The target is a bacterial Roadblock/LAMTOR2 domain-containing protein.

Target sequence: MMEKIEELLNQLIRKVPQIRAAAVVNTEGIVISSVLEGDISEENFGAMSAALLGLGDSVLSEVKGGKLSEIYVKGIDKMILLSKISKDHLLSLSISSDAPLGLLLVEVRKTAKLISSVLVEIEKSQPAVDISDLLGGDTSIIEGLSFKDLLEE

Starting minibinder sequence: MKISRRELQRLARRVFRIIRRYKRRRRAGARLSPAARRRFEDAVRFMDGVLPFLIRMEGHSREFRTMARRIRA

Backbone model:
Amino acid sequence: MMEKIEELLNQLIRKVPQIRAAAVVNTEGIVISSVLEGDISEENFGAMSAALLGLGDSVLSEVKGGKLSEIYVKGIDKMILLSKISKDHLLSLSISSDAPLGLLLVEVRKTAKLISSVLVEIEKSQPAVDISDLLGGDTSIIEGLSFKDLLEE
Amino acid sequence: MKISRRELQRLARRVFRIIRRYKRRRRAGARLSPAARRRFEDAVRFMDGVLPFLIRMEGHSREFRTMARRIRA
Repeated sequence: MMEKIEELLNQLIRKVPQIRAAAVVNTEGIVISSVLEGDISEENFGAMSAALLGLGDSVLSEVKGGKLSEIYVKGIDKMILLSKISKDHLLSLSISSDAPLGLLLVEVRKTAKLISSVLVEIEKSQPAVDISDLLGGDTSIIEGLSFKDLLEE
Repeated sequence: MKISRRELQRLARRVFRIIRRYKRRRRAGARLSPAARRRFEDAVRFMDGVLPFLIRMEGHSREFRTMARRIRA
């Protein structure tokens, strides 16, 4: 279903042509799907997106601003928009600063919701997995890494 | 321990963070305790067991193949 997500990114760009780069990125900076200009490094774009997300989360935690929704970084010629798709993914955009902001925000929020639905649909019908089967019965790793604590982060 | 595939994917992302942060600190010359090293080694063993399964899952295989490459680097 990565083809479906790339199609959604292309549809967003057609609706808002001022978008110069679009990517779905996980919170560790790994790009899942992207439509990038040739001079943009995918790895650097992903890493910058995760760093901005981490800072945004920290700022909101300090001021008790609630869960992060969107980050805007506005330059003279371009802006960066990050929109949270889920706990684990974000939509990251580079946009010409002349973009019509109202249309941009409407279409970005619609696209993030559609991408979230694609990701959830793929995973929703899949059966549960026993982690110990994947680890060859070695459950000591489960305790050593405190999986319950990690899942709640 | 039974978890959903979505929960397993989230867990893999969290464990990858442990590995990435440890490597970053090591490259920066930070002091790394034996406990931190054991946690890193456990994280690597977990990913060795789990990533082959996650790579076979269609929706996220690029993501988890990239994790596997970065763990080896």

All structures and changes in binding described here are computed predictions rather than measurements.

## Mutant 1

In p.Arg10Tyr/p.Val15Trp, the binder gives up an arginine that pairs with target Asp88 and touches Lys87 and Leu151, and a valine that contacts target Leu145. The mutant ranks worse than its parent, the starting design. No reliable complex emerges, so lost charge pairing and crowding by tryptophan are only possible explanations.

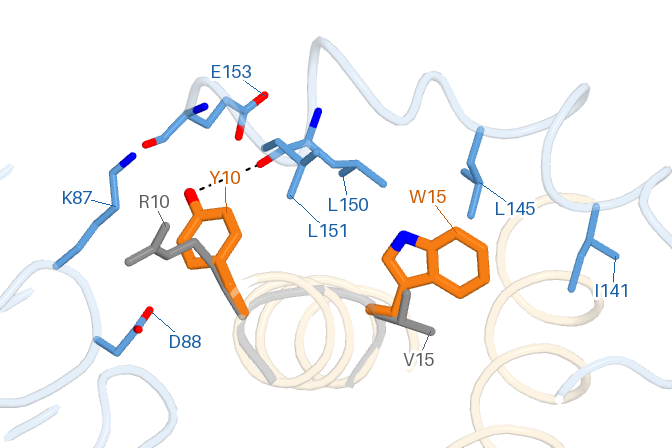
The p.Arg10Tyr/p.Val15Trp sites with target Lys87, Asp88, Leu145 and Leu151, showing old side chains in gray, new ones in orange and target residues in blue. Here and below, any dashes link polar atoms that lie close in one sampled model; the text counts only contacts that most of the models share.

## Mutant 2

The pair p.Arg13Lys/p.Glu63Asp alters a salt bridge to target Asp88 and a glutamate that hydrogen-bonds to target Asn26 and rests on Ile32. The predicted effect is negative, and the binder's placement is uncertain. Both charges are conserved, so reach and geometry may matter.

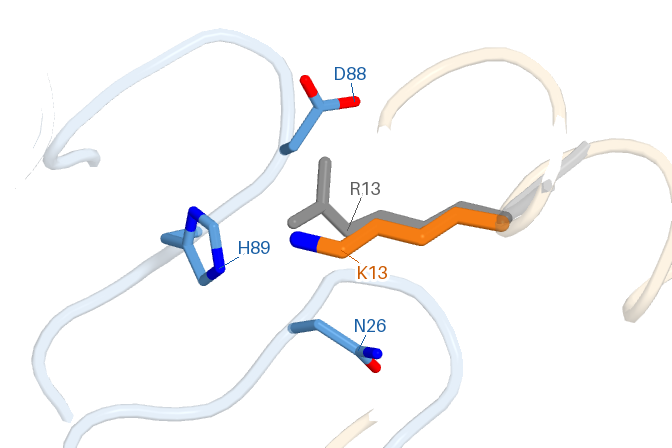
The p.Arg13Lys site, overlaid on the parent's pose, with target Asn26, Asp88 and His89.

## Mutant 3

In p.Asp42Ala/p.Gly49Arg/p.His60Tyr, the original aspartate touches target Leu145, the glycine grazes Leu134 and Leu135, and the histidine hydrogen-bonds to Glu123. Predicted affinity is essentially unchanged, and the parent stays. Ala42 adds target Gly144, Arg49 bonds to the backbone of target Leu134, and Tyr60 keeps its hydrogen bond while reaching target Met2, His89, Leu119 and Ile122. Contacts lost at binder positions 1, 10 and 15 may offset these gains.

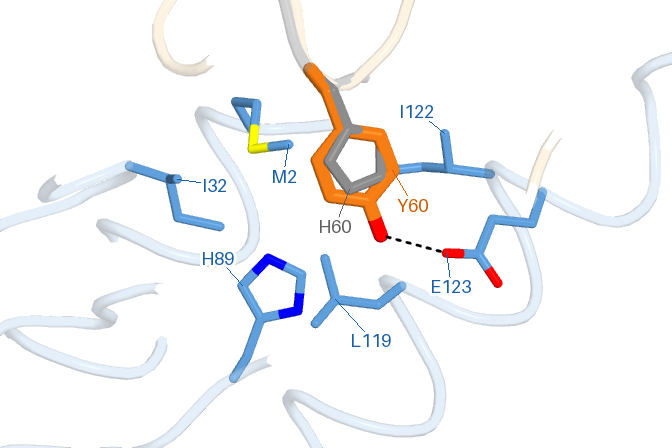
The p.His60Tyr site with target Met2, His89, Leu119, Ile122 and Glu123.

## Mutant 4

Two charges are reversed by p.Lys2Glu/p.Glu63Arg, at the lysine lying against target Asp130 and the glutamate bonded to target Asn26. This mutant ranks worse. Without a dependable model of the complex, repulsion between binder Glu2 and target Asp130, or loss of the Asn26 bond, remains conjecture.

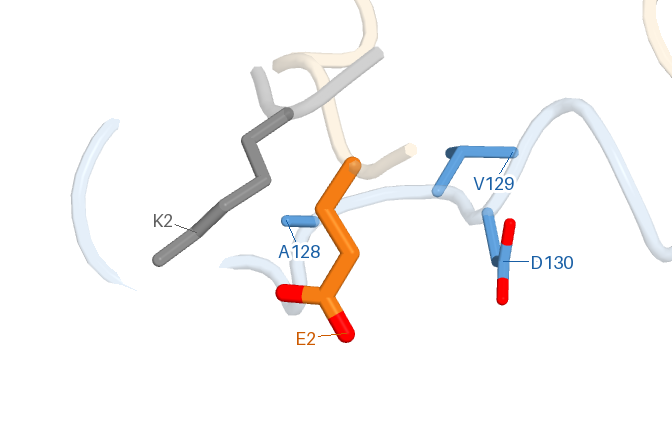
The p.Lys2Glu site with target Ala128, Val129 and Asp130.

## Mutant 5

With p.Arg13Tyr/p.Gly49Arg, the helix 1 arginine paired with target Asp88 changes, as does the helix 2 glycine near target Leu134 and Leu135. Predicted affinity increases greatly, and this mutant becomes the parent. Tyr13 lies against target Asn26 and Asp88 and hydrogen-bonds to His89, while Arg49 rests on target Leu135. A ring with a polar tip plausibly suits this polar patch better than a flexible cation. Arg49 also appears in the neutral mutant 3, which points toward the tyrosine without isolating it.

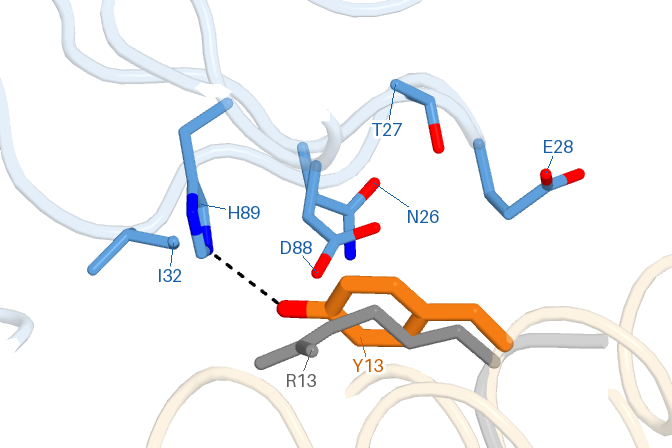
The p.Arg13Tyr site with target Asn26, Asp88 and His89.

## Mutant 6

Next, p.Leu11Tyr/p.Tyr13Trp enlarges the leucine seated against target Phe147, Leu150 and Leu151, and the tyrosine bonded to target His89. The predicted effect is strongly negative. The binder cannot be placed with confidence; a hydroxyl may be unwelcome in the nonpolar site, and tryptophan may not reproduce tyrosine's hydrogen bond.

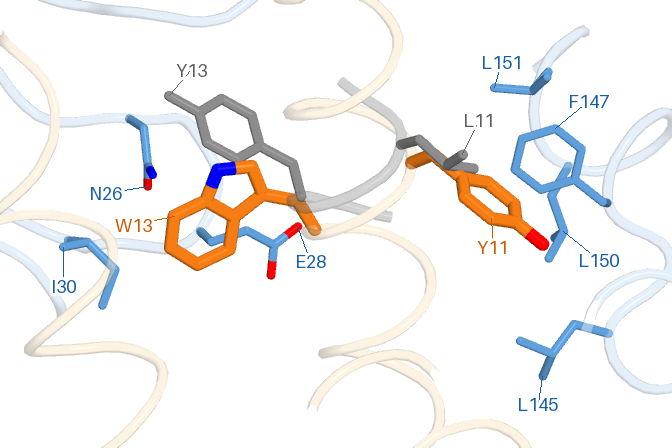
The p.Leu11Tyr/p.Tyr13Trp sites with target Asn26, Glu28, Phe147, Leu150 and Leu151.

## Mutant 7

In p.Arg5Phe/p.Asp42Leu, hydrophobic residues replace an arginine touching target Gln126 and an aspartate touching target Leu145. The mutant ranks better and is the new parent. Phe5 stays against target Gln126, and Leu42 covers target Ile141, Gly144 and Leu145. Elsewhere, binder Glu7 and Arg10 meet target Leu151, and Arg45 pairs with target Asp138. Leucine seems the better match for its nonpolar surroundings, although the two mutations share any credit.

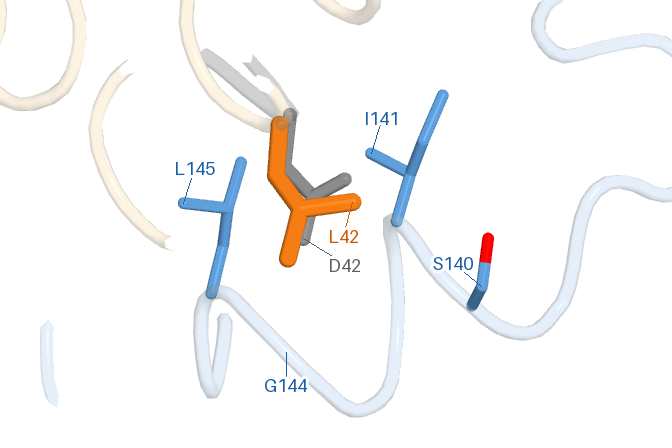
The p.Asp42Leu site with target Ile141, Gly144 and Leu145.

## Mutant 8

The combination p.Leu11Trp/p.Arg45Met again changes the leucine on target Phe147, Leu150 and Leu151, along with an arginine that bonds to target Asp138 and Ser140 and touches Ile141. Predicted affinity decreases. Trp11 contacts target Ile131 and Ile142 in place of leucine's partners, suggesting that it is too large for the original site. Met45 retains only the Ile141 contact, so lost polar bonds may also contribute.

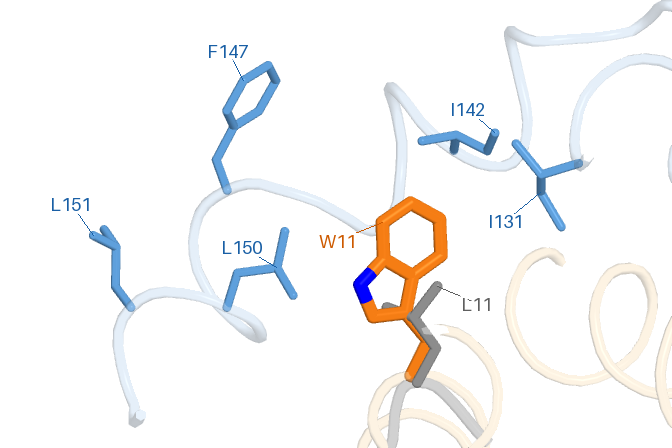
The p.Leu11Trp site with target Ile131, Ile142, Phe147, Leu150 and Leu151.

## Mutant 9

In p.Tyr13Arg/p.Leu42Asp/p.Arg49Ala, the outgoing residues are the tyrosine bonded to target His89, the leucine on target Ile141, Gly144 and Leu145, and the arginine on target Leu135. The result ranks worse. Arg13 regains its salt bridge but engages only target Asp88, Asp42 keeps only Leu145, and Ala49 still touches Leu135. Binder Arg45 also loses its polar bonds. The salt bridge appears to be a poor exchange for tyrosine's broader contacts, though it is not the only change.

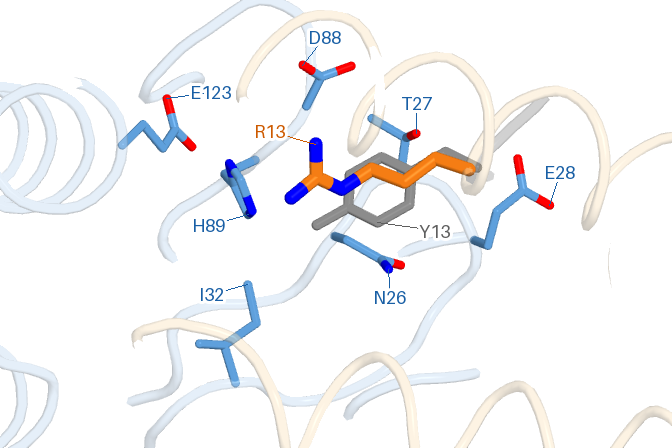
The p.Tyr13Arg site with target Asn26, Asp88 and His89.

## Mutant 10

The mutations p.Arg10Ser/p.Ala43Gln/p.Glu63Ile affect the arginine paired with target Asp88, an alanine just reaching target Leu145, and the glutamate that bonds to target Asn26 beside Ile30 and Ile32. Predicted affinity decreases sharply. No trustworthy binding geometry is found. Serine and isoleucine are unlikely to preserve the old polar interactions, but the loss cannot be assigned to one position.

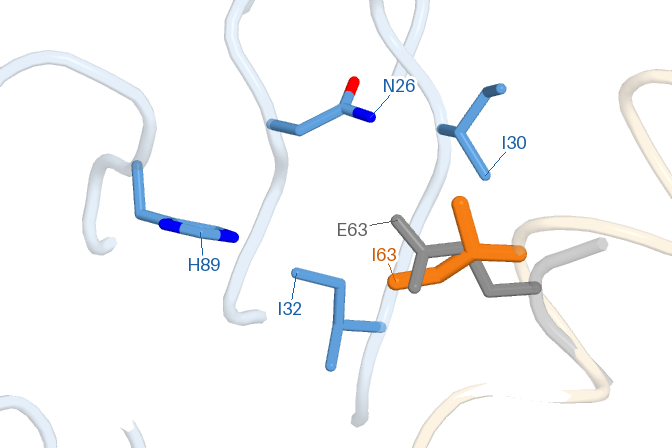
The p.Glu63Ile site with target Asn26, Ile30 and Ile32.

## Mutant 11

In p.Phe40His/p.Leu42Asp, the phenylalanine has no consistent target partner, while the leucine covers target Ile141, Gly144 and Leu145. The predicted effect is neutral, and the parent is retained. His40 likewise finds no partner, and Asp42 touches only target Leu145. Unless histidine compensates, leucine's extra packing is worth little, which cautions against crediting it for mutant 7.

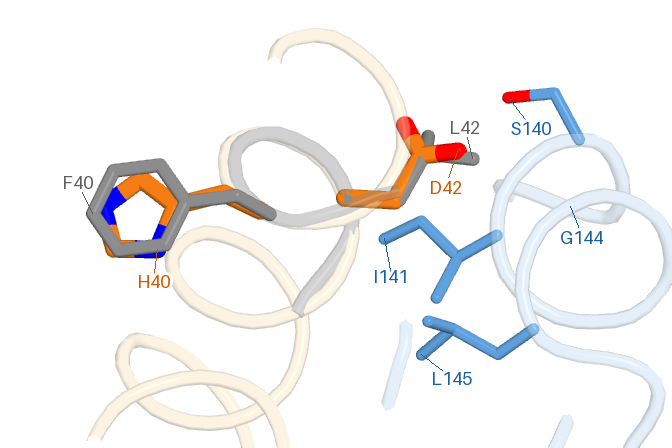
The p.Phe40His/p.Leu42Asp sites with target Ile141, Gly144 and Leu145.

## Mutant 12

Both mutations in p.Arg38Gln/p.Ala43Glu lie in helix 2, where the arginine makes no stable target contact and the alanine brushes target Leu145. The mutant ranks far worse. Neither new residue gains a partner, while binder Leu42 loses target Leu145 and Arg10 loses Leu151. These shifts hardly explain so large a drop; a bigger residue at position 43 may disturb how the helix sits.

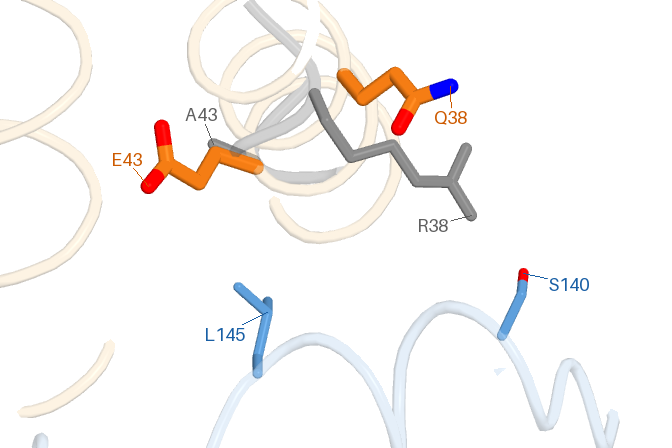
The p.Arg38Gln/p.Ala43Glu sites with target Ser140 and Leu145.

## Mutant 13

With p.Arg45Glu/p.Met57Phe, the binder exchanges the arginine bonded to target Asp138 and Ser140 and a loop methionine resting on target Gln126. The predicted effect is negative. Phe57 keeps the Gln126 contact, whereas Glu45 places a negative charge near target Asp138. Turning attraction into repulsion is the likelier cause.

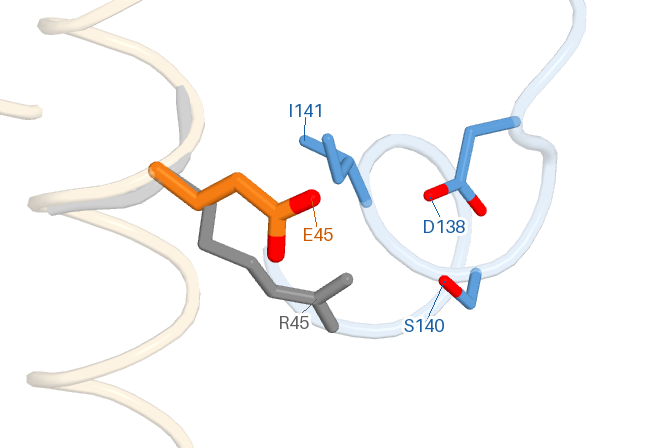
The p.Arg45Glu site with target Asp138, Ser140 and Ile141.

## Mutant 14

In p.Arg38Leu/p.Arg62His/p.Glu63Phe, the first arginine lacks a regular target contact, the second only skims target Glu42, and the glutamate bonds to target Asn26 and touches Ile30 and Ile32. A large decrease in predicted affinity follows. Leu38 and His62 add nothing, and Phe63 retains only target Ile30. Losing the Asn26 bond is a plausible cause, though contacts also shift along helix 1.

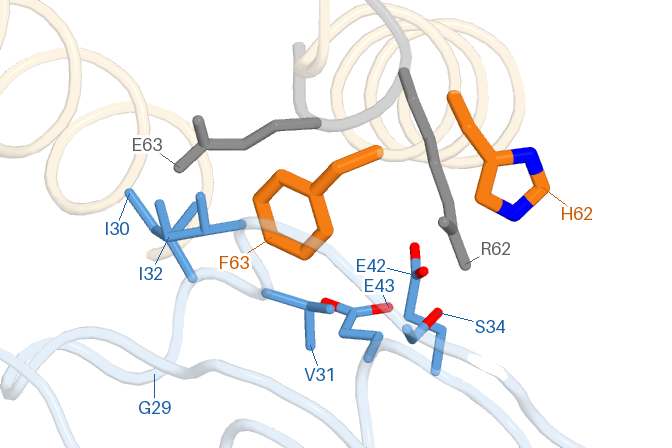
The p.Arg62His/p.Glu63Phe sites with target Ile30, Ile32 and Glu42.

## Mutant 15

The pair p.Ala43Lys/p.Glu58Ala replaces residues in marginal contact with target Leu145 and Gln126, respectively. It ranks far worse. Ala58 has no lasting partner, while Lys43 reaches target Leu150 and the backbone of Glu152. Binder Glu7 and Arg10 lose target Leu151, and Arg14 trades Leu150 for Leu151. The long lysine may displace the target's C-terminal segment at a cost its new contacts do not repay.

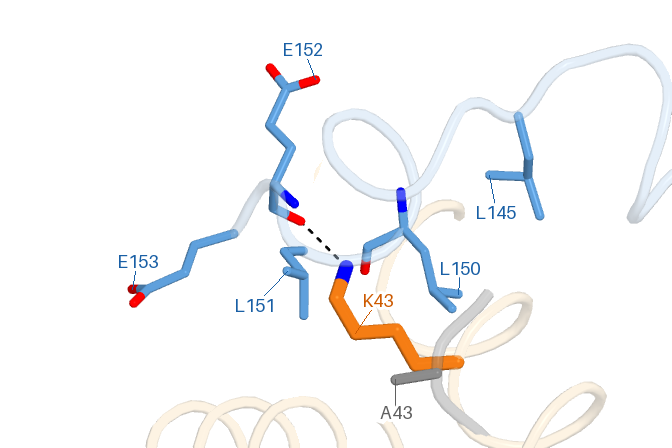
The p.Ala43Lys site with target Leu145, Leu150, Leu151 and Glu152.

## Mutant 16

In p.Leu8Met/p.Arg14Met, the leucine touches target Val129, and the arginine rests on target Leu150 and pairs with Asp88 and Glu153, close to Lys87. Predicted affinity decreases. Met8 adds target Ile131, but Met14 keeps only Leu150. The lost salt bridges probably outweigh the added packing.

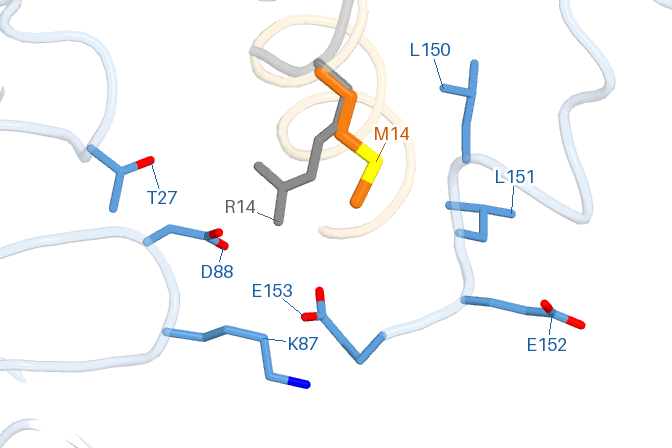
The p.Arg14Met site with target Lys87, Asp88, Leu150 and Glu153.

## Mutant 17

The set p.Lys2Met/p.Leu8Val/p.His60Tyr changes the lysine on target Asp130, the leucine on target Val129, and a histidine now only loosely touching target Ile122 and Gln126. The predicted effect is positive, making this mutant the parent. Binder Met2 extends along target Ala128, Val129 and Asp130, Val8 keeps Val129, and Tyr60 settles against Ile122. Broader nonpolar packing may outweigh a salt bridge lost between binder Arg20 and target Glu28, but no mutation is tested alone.

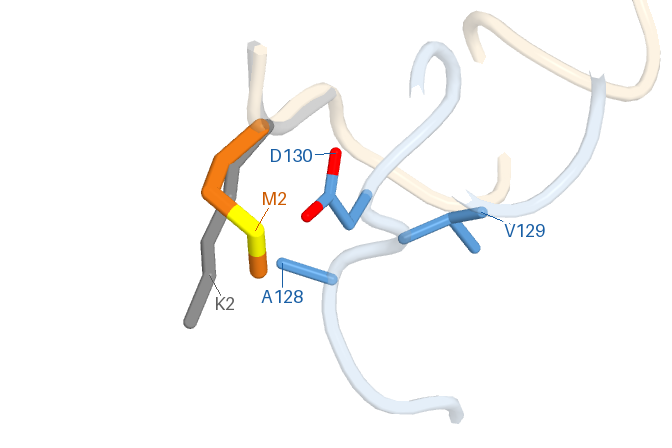
The p.Lys2Met site with target Ala128, Val129 and Asp130.

## Mutant 18

In p.Phe5Ile/p.Tyr13His/p.Arg14Lys, the phenylalanine contacts target Gln126, the tyrosine touches target Asn26, Glu28 and Asp88 and bonds to His89, and the arginine engages target Asp88 and Leu150. The predicted effect is strongly negative. Ile5 keeps its partner, but His13 retains only target Asn26, and Lys14 pairs with target Glu153 instead of Asp88. The shorter side chains at 13 and 14 seem to release the patch around target Asp88 and His89.

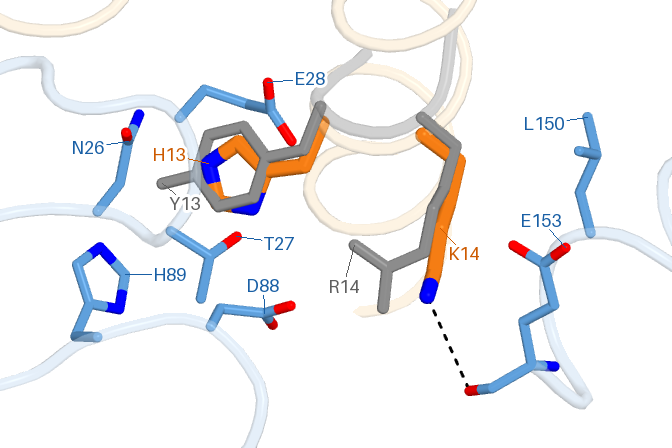
The p.Tyr13His/p.Arg14Lys sites with target Asn26, Glu28, Asp88, His89 and Glu153.

## What the predictions favor

Mutant 17 is the best design overall and ranks far better than the start, with a confidently modelled interface. It carries p.Lys2Met/p.Arg5Phe/p.Leu8Val/p.Arg13Tyr/p.Asp42Leu/p.Gly49Arg/p.His60Tyr.

Final sequence: MMISFREVQRLAYRVFRIIRRYKRRRRAGARLSPAARRRFELAVRFMDRVLPFLIRMEGYSREFRTMARRIRA

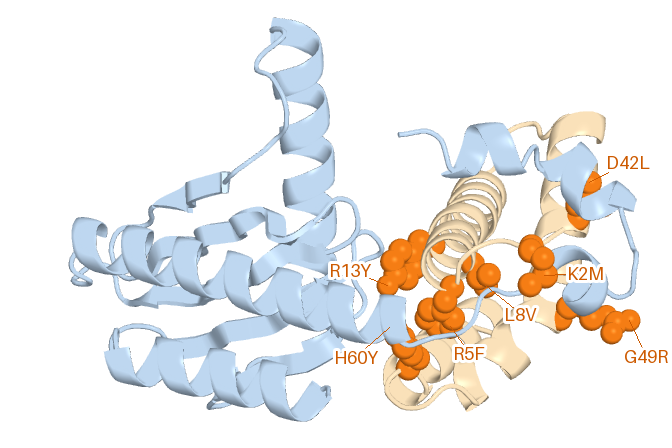
The final complex, with the target in pale blue, the binder in pale orange and side chains that differ from the start as orange spheres.

The predictions favor a nonpolar surface for the target's C-terminal region. Binder Leu11 fits against target Phe147, Leu150 and Leu151, while Phe46, Val50 and Phe53 together cover target Val129, Leu134, Leu135, Ile141 and Leu145. Binder residues 1 to 3 make backbone hydrogen bonds along target Val129 to Ser132, and Phe16, Thr66 and Met67 meet target Ile30. Of these binder positions only 2 and 11 are varied, so the others are supported by modelled contacts alone.

Around this surface, the favored residues have the reach for specific polar partners: tyrosine at 13 for target His89, arginines at 10 and 14 for Asp88, arginine at 45 for Asp138, and glutamate at 63 for Asn26. Methionine at 2, phenylalanine at 5, valine at 8, arginine at 49 and tyrosine at 60 accompany gains, whereas position 42 appears tolerant.

The predictions disfavor large aromatics at 11, anything tried in place of alanine at 43 or glutamate at 63, and acidic residues facing target Asp130 or Asp138. Because every mutant combines mutations, these preferences are inferences from the pattern as a whole.